Side-chain changes in a minibinder against EXL6

The starting design is a 96-residue helical minibinder directed at EXORDIUM-like 6 (EXL6) from Arabidopsis thaliana. All structures and binding changes described here are predictions, not measurements.

Target sequence: REPPSQIPNGTLDLSLLWYGQFTPTQKERVHDFIESLNFDAKEGLDPKVSAWWKVVESYQERFEVKDIYRQKKSNRTVAPRIKVKVVRSYVDEKMKYGKELTMGNGEKLVETAIGNMSKVVPVVLLSAQVRAHGVGFCDGTCQHNALAKIKGQKEPRRYIMVSNPEVECPGECAWPFHTADKGPRGMTYQPASGEVGADALVIQLATGLADLATNPDLTKSLFKSETTPYNDDVKKNHESSSMYIVDPATKCTRVFGSGAFPGFTGRIRVDPITGGAFNSHGINHLKFLIPSIWDPKTKSCWTPM

Starting binder: SPEELKLYQLKDEIKNLEAYIKHLEELVREAEELGDPELIKDAERILEWLEKLIKELEEALKKLGVDPEVEEAKEKLEELKKRIEELRKKLEELKE

In silico complex, binder last:
Amino acid sequence: REPPSQIPNGTLDLSLLWYGQFTPTQKERVHDFIESLNFDAKEGLDPKVSAWWKVVESYQERFEVKDIYRQKKSNRTVAPRIKVKVVRSYVDEKMKYGKELTMGNGEKLVETAIGNMSKVVPVVLLSAQVRAHGVGFCDGTCQHNALAKIKGQKEPRRYIMVSNPEVECPGECAWPFHTADKGPRGMTYQPASGEVGADALVIQLATGLADLATNPDLTKSLFKSETTPYNDDVKKNHESSSMYIVDPATKCTRVFGSGAFPGFTGRIRVDPITGGAFNSHGINHLKFLIPSIWDPKTKSCWTPM
Amino acid sequence: SPEELKLYQLKDEIKNLEAYIKHLEELVREAEELGDPELIKDAERILEWLEKLIKELEEALKKLGVDPEVEEAKEKLEELKKRIEELRKKLEELKE
Repeated sequence: REPPSQIPNGTLDLSLLWYGQFTPTQKERVHDFIESLNFDAKEGLDPKVSAWWKVVESYQERFEVKDIYRQKKSNRTVAPRIKVKVVRSYVDEKMKYGKELTMGNGEKLVETAIGNMSKVVPVVLLSAQVRAHGVGFCDGTCQHNALAKIKGQKEPRRYIMVSNPEVECPGECAWPFHTADKGPRGMTYQPASGEVGADALVIQLATGLADLATNPDLTKSLFKSETTPYNDDVKKNHESSSMYIVDPATKCTRVFGSGAFPGFTGRIRVDPITGGAFNSHGINHLKFLIPSIWDPKTKSCWTPM
Repeated sequence: SPEELKLYQLKDEIKNLEAYIKHLEELVREAEELGDPELIKDAERILEWLEKLIKELEEALKKLGVDPEVEEAKEKLEELKKRIEELRKKLEELKE
């Protein structure tokens, strides 16, 4: 009836809220990853983090029904860039609401991250000892995209909440830097940053950003499934047979390279000097391990290798 | 030169291949100790994946010119192929 919601314009402004205690490496890693999404210089090694982000950006391409006949060749390779910026960073080391977050307390953190800024996407990052109830962390998901009603605003606000449960469910949310819950248990790797909690946080944030950017209003599902092909941790309304909204990165959860299956990353690389696992290159010669995202052009999970 | 960069990348891929083979060797050992059919199935899946990867690397090396470093890489790849063949024999024994 109404036309689909627009994918975000040329900029995605993030307001980060760090809830709990994080290491300098965790903060640096997240900021470096976000900046690497924008890094598209010809120099530097391939595949780049930004090549992964270009798959996200390609979701801005569409066919208008009235123009279908005249569009003999796709021009999807010219999708506008989405520049990602951190415009605010707020730290709550004292954990105002404690280590056990209710849904309501989570929404209050979202309000804090928004502040008086009308056009930001709040991202709430949870330290390893924090549990957020009602969102499915450690029960099928490691990041959460949702809408929150904000006092004094007509439109609900989209937010991302990111778990870093390296203590609680590391086989689900810190894999492959921890033994997997399913499949071959010996297929683990070292984090490129040297910290499991830093690189695992980047993996979950990457999934959340990609899912947000491809479905910014939570009004459309690009995929419907009771489960994903690779992620039996994405629970269908837990006890229901109803269809689920499965966003493009969630559809490819735990796929890091070609040939992946539960407990096996697929094709990735190991830095011979540091021992760190990676599949992409970012700014300052940094190496990242990032998850896949569904590529609508190839109709498969896009893998760097 | 483009050929030198390609050879460098292939040599790096061969080093990574060695790490995968080591992981598979450990998985097969675990599967034998536990007698776990799911581990045997996973090992078969990884083995098949490695066999395809070795074919890709062999074909890529054949496209490079004659060079002592290219021949060294081919020899290393042949050593890894022998380890894969041994793992296939072991895995077939475990399936009995």

Two binder helices meet the target. On helix 1, D12 and E13 form salt bridges with target R269 and R267, respectively, while N16, Y20, H23 and L27 extend the contact toward the target loop around P184. On helix 2, D42, R45, I46 and W49 cover target F261 and F264, and E56 pairs with target R267. This design is the first running best.

The first variant, D42V/W49L, comes out far behind in the prediction. Binder D42 originally rests against target P184 and F261, while W49 lies on target F264 and R267 and hydrogen-bonds to the S258 backbone. Shrinking the aromatic side chain may cost packing, but the variant has no reliable pose, and the two mutations cannot be separated.

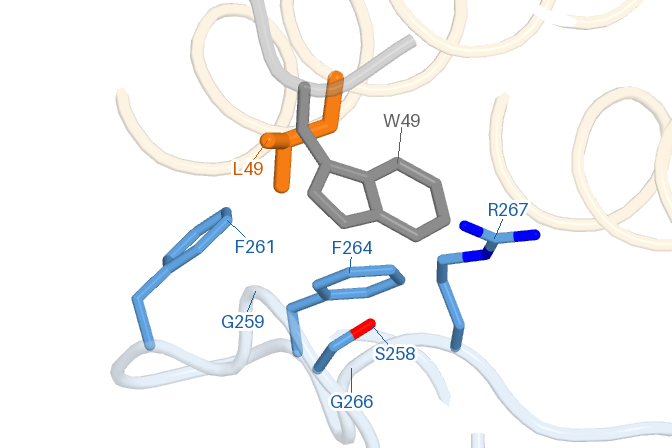
W49L beside target S258, F264 and R267, with the old side chain gray, the new one orange and target residues blue. Throughout, dashed lines are the polar contacts of just the one model drawn; a bond that most other predictions lack is treated as absent in the text.

R45W is expected to be a much weaker binder. The arginine leans on target F261. Tryptophan might seem a natural partner for that ring, yet no dependable binding arrangement emerges, so contacts cannot explain the loss.

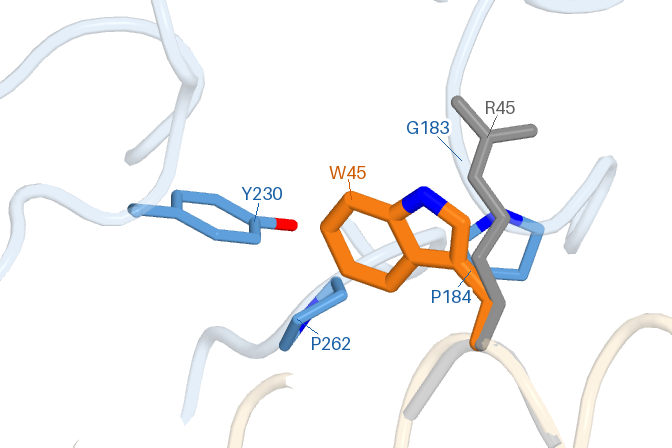
R45W with target P184, Y230 and P262, the old binder overlaid on the new pose.

D42Y/W49Y is far inferior by the score. It puts a bulky ring where aspartate meets target P184 and F261, and a phenol where tryptophan meets target F264 and R267. The resulting placement is uncertain, and either mutation could be responsible.

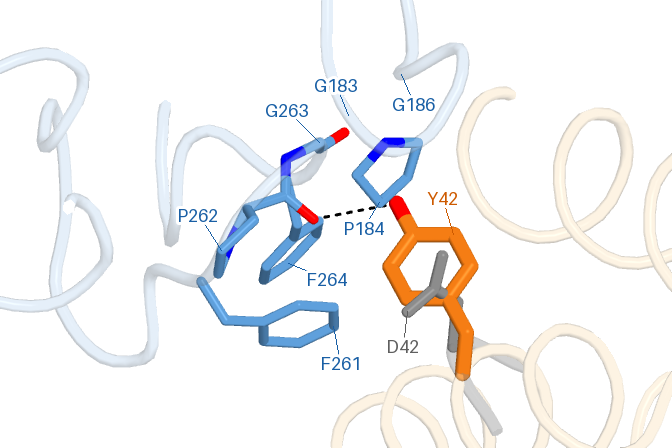
D42Y near target P184, F261 and F264.

D42A/R45I is predicted to impair binding severely. Both original side chains touch target F261, and shortening them may uncover that ring, although there is no trustworthy pose to check. The starting design remains the running best.

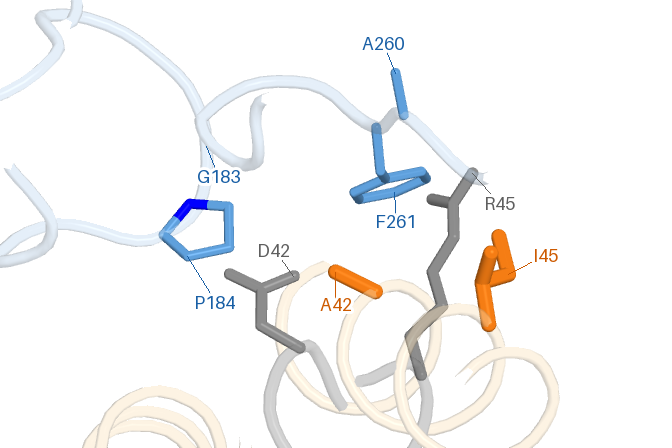
D42A/R45I with target G183, P184, A260 and F261.

A19L/W49F comes out ahead in the prediction and becomes the running best. On helix 1, alanine has no steady partner, whereas leucine reaches target Y189 and V270. On helix 2, phenylalanine gives up the hydrogen bond to target S258, keeps F264 and R267, and adds G266. Binder L27 and L53 also pick up target M187 and R267, respectively. Improved nonpolar packing is a plausible cause, though neither mutation can claim it alone.

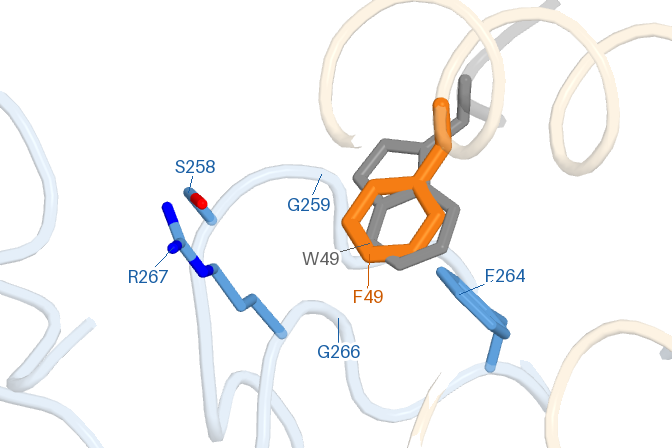
W49F among target S258, F264, G266 and R267.

Adding D42M gives an expected weaker binder. Methionine retains target P184 and F261 and adds G183, but on the other helix binder N16 loses its packing with target R269, and binder L19 leaves target V270. New polar contacts, including a salt bridge from binder E30 to target R185, apparently do not compensate.

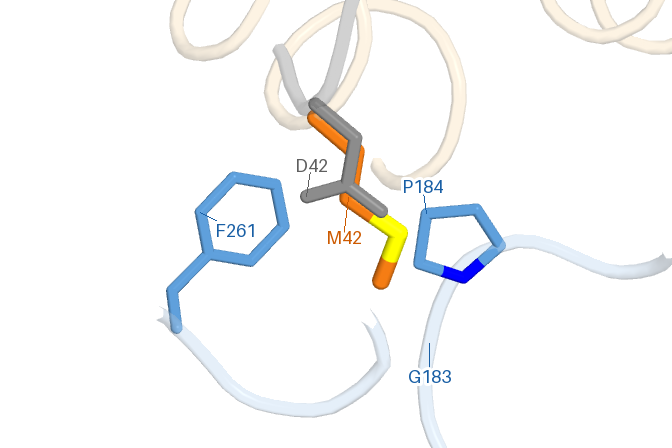
D42M beside target G183, P184 and F261.

E13R falls far behind in the prediction. The glutamate pairs with target R267, so this mutation replaces an attraction with two positive charges. Repulsion is the likely explanation, though the variant cannot be placed with confidence.

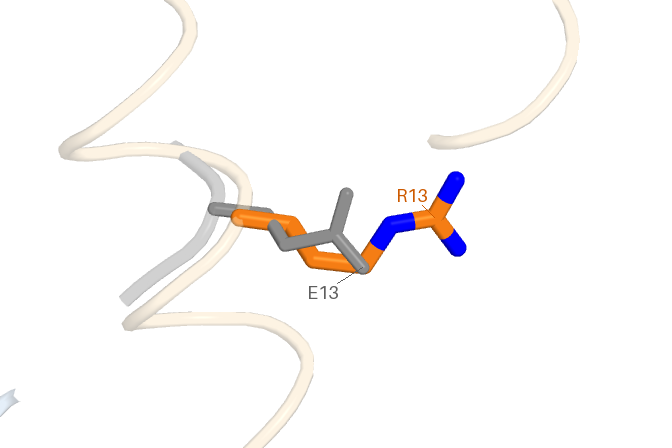
E13R, the old binder overlaid on the new pose, with no target residue within drawing range.

K15Y is predicted to improve binding and is carried forward. Lysine only grazes target P272, while tyrosine lies against both V270 and P272, whose nonpolar surfaces probably suit a broad ring. Nearby, binder Y8, Q9 and E13 gain contacts with target K287, R269 and M305, respectively, although binder N16, L19 and L27 lose some packing.

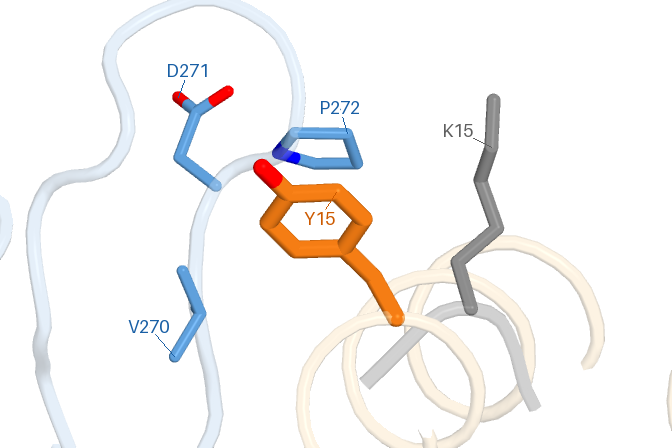
K15Y next to target V270, D271 and P272.

D12M comes out about level in the prediction and is not kept. Aspartate touches target V270 and forms a salt bridge with R269. Methionine instead lies along R269 and reaches target P272 and F278. The added packing may offset losing both the bridge and the hydrogen bond from binder Y8 to target K287.

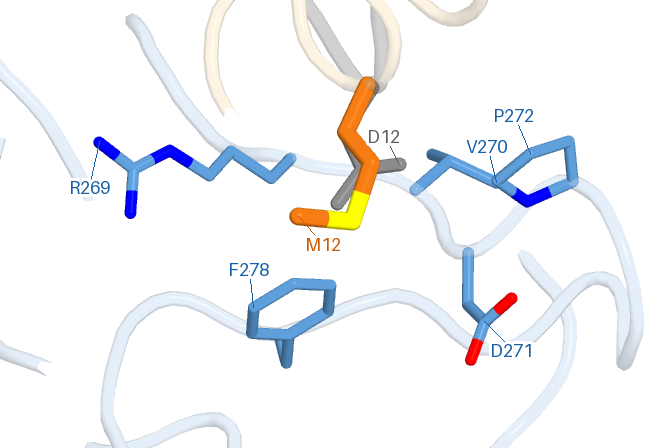
D12M with target R269, P272 and F278.

D12Q leaves predicted binding essentially unchanged, so the running best stands. Glutamine touches target R269 and F278, and its backbone hydrogen-bonds to that of target V270. Again the salt bridge and binder Y8's hydrogen bond disappear, suggesting another even trade.

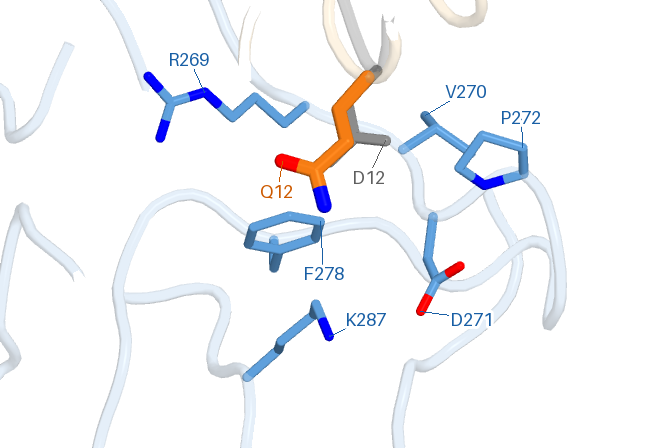
D12Q with target R269, V270, F278 and K287.

F49Y is much inferior by the score. In the running best, phenylalanine nestles against target G259, F264, G266 and R267. Tyrosine hydrogen-bonds to target R267 and the S258 backbone but loses the packing against G266 and R267, and distant binder L5, Y8 and Q9 lose contacts too. The hydroxyl may shift how the whole binder sits; new hydrogen bonds do not guarantee a gain.

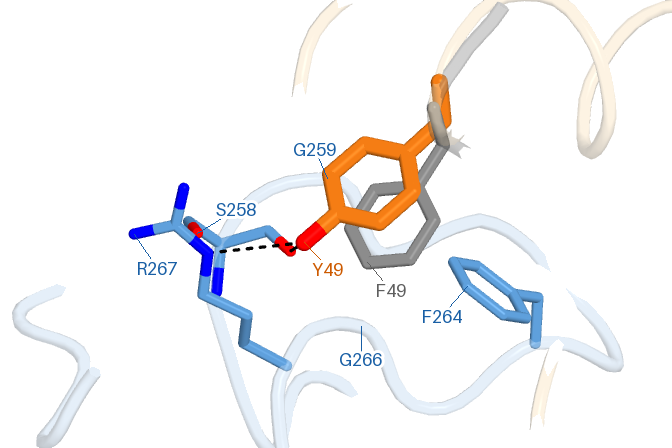
F49Y among target S258, G259, F264, G266 and R267.

D12E comes out slightly ahead in the prediction and joins the running best. Like glutamine, glutamate reaches target F278 and makes the backbone hydrogen bond with V270. It still touches target R269, but its salt bridge is now with K287. Since the neutral replacements only break even, the small benefit plausibly comes from combining length with negative charge.

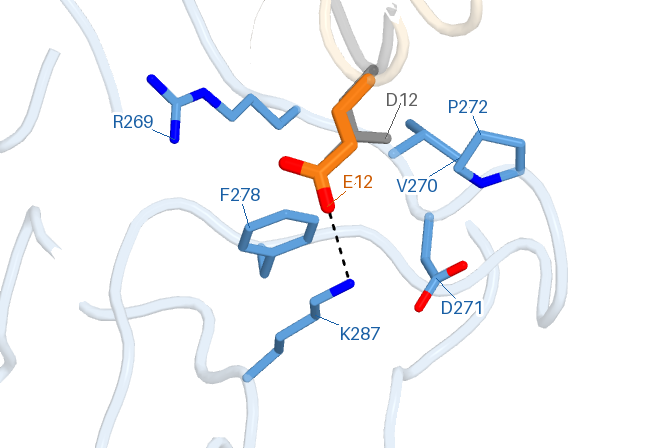
D12E beside target R269, V270, F278 and K287.

I46Q is roughly equivalent by the score, and isoleucine stays. It sits among target P184, F261 and F264, whereas glutamine keeps only F261 and hydrogen-bonds to the target R185 backbone. The polar contact seems to make up for lost hydrophobic packing.

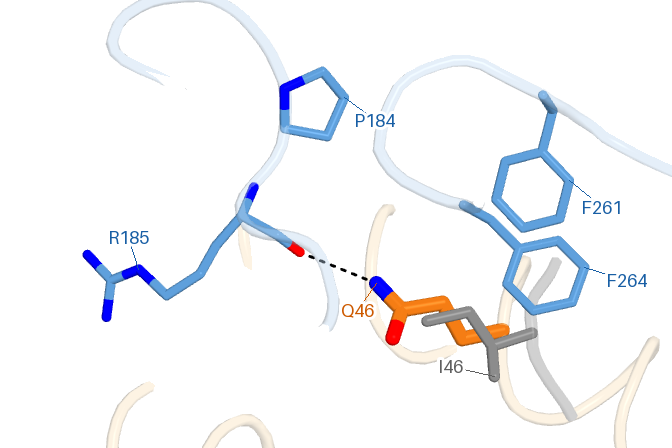
I46Q with target P184, R185, F261 and F264.

With Y20V, the design is expected to be a stronger binder, and the mutation is kept. Tyrosine spans target M187, Y189 and F264, while valine touches only F264. However, binder E12 gains packing against target V270, and binder N16 against target I268. The smaller side chain may let helix 1 settle more comfortably along that stretch.

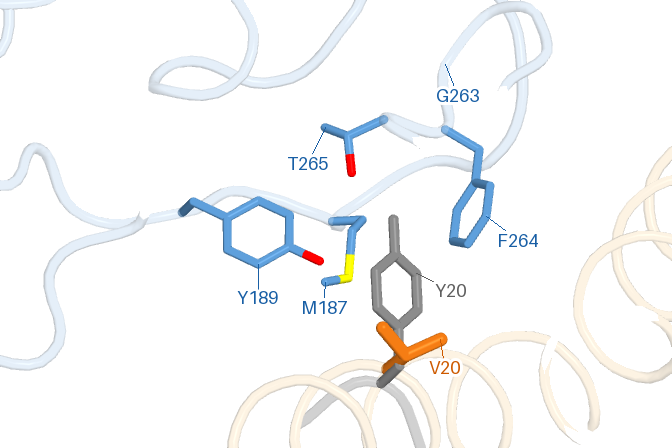
Y20V near target M187, Y189 and F264.

The best design overall carries D12E/K15Y/A19L/Y20V/W49F. It comes out far ahead of the start in the prediction, with a confidently modelled interface.

Final binder: SPEELKLYQLKEEIYNLELVIKHLEELVREAEELGDPELIKDAERILEFLEKLIKELEEALKKLGVDPEVEEAKEKLEELKKRIEELRKKLEELKE

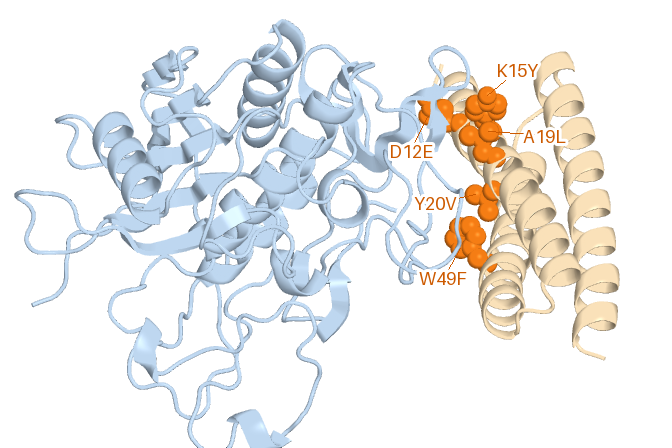
The whole final complex, with the target pale blue, the binder pale orange and side chains that differ from the start as orange spheres.

Against this target, the predictions favor acidic binder side chains facing basic ones: E13 and E56 at target R267, E12 at target K287, and E30 at target R185. They also favor nonpolar packing along helix 1, with an aromatic ring at 15 over target V270 and P272 and a compact valine at 20 against target F264. Leucine at 19, favored together with phenylalanine at 49, adds cover for target V270.

On helix 2, the favored arrangement is that phenylalanine against target F264, G266 and R267, with binder D42 and R45 retained beside target F261. Binder position 46 accepts isoleucine or glutamine. The changes to avoid are a positive charge at 13, a ring hydroxyl at 49, tryptophan at 45 and hydrophobic replacements at 42, although only methionine is tested there alone.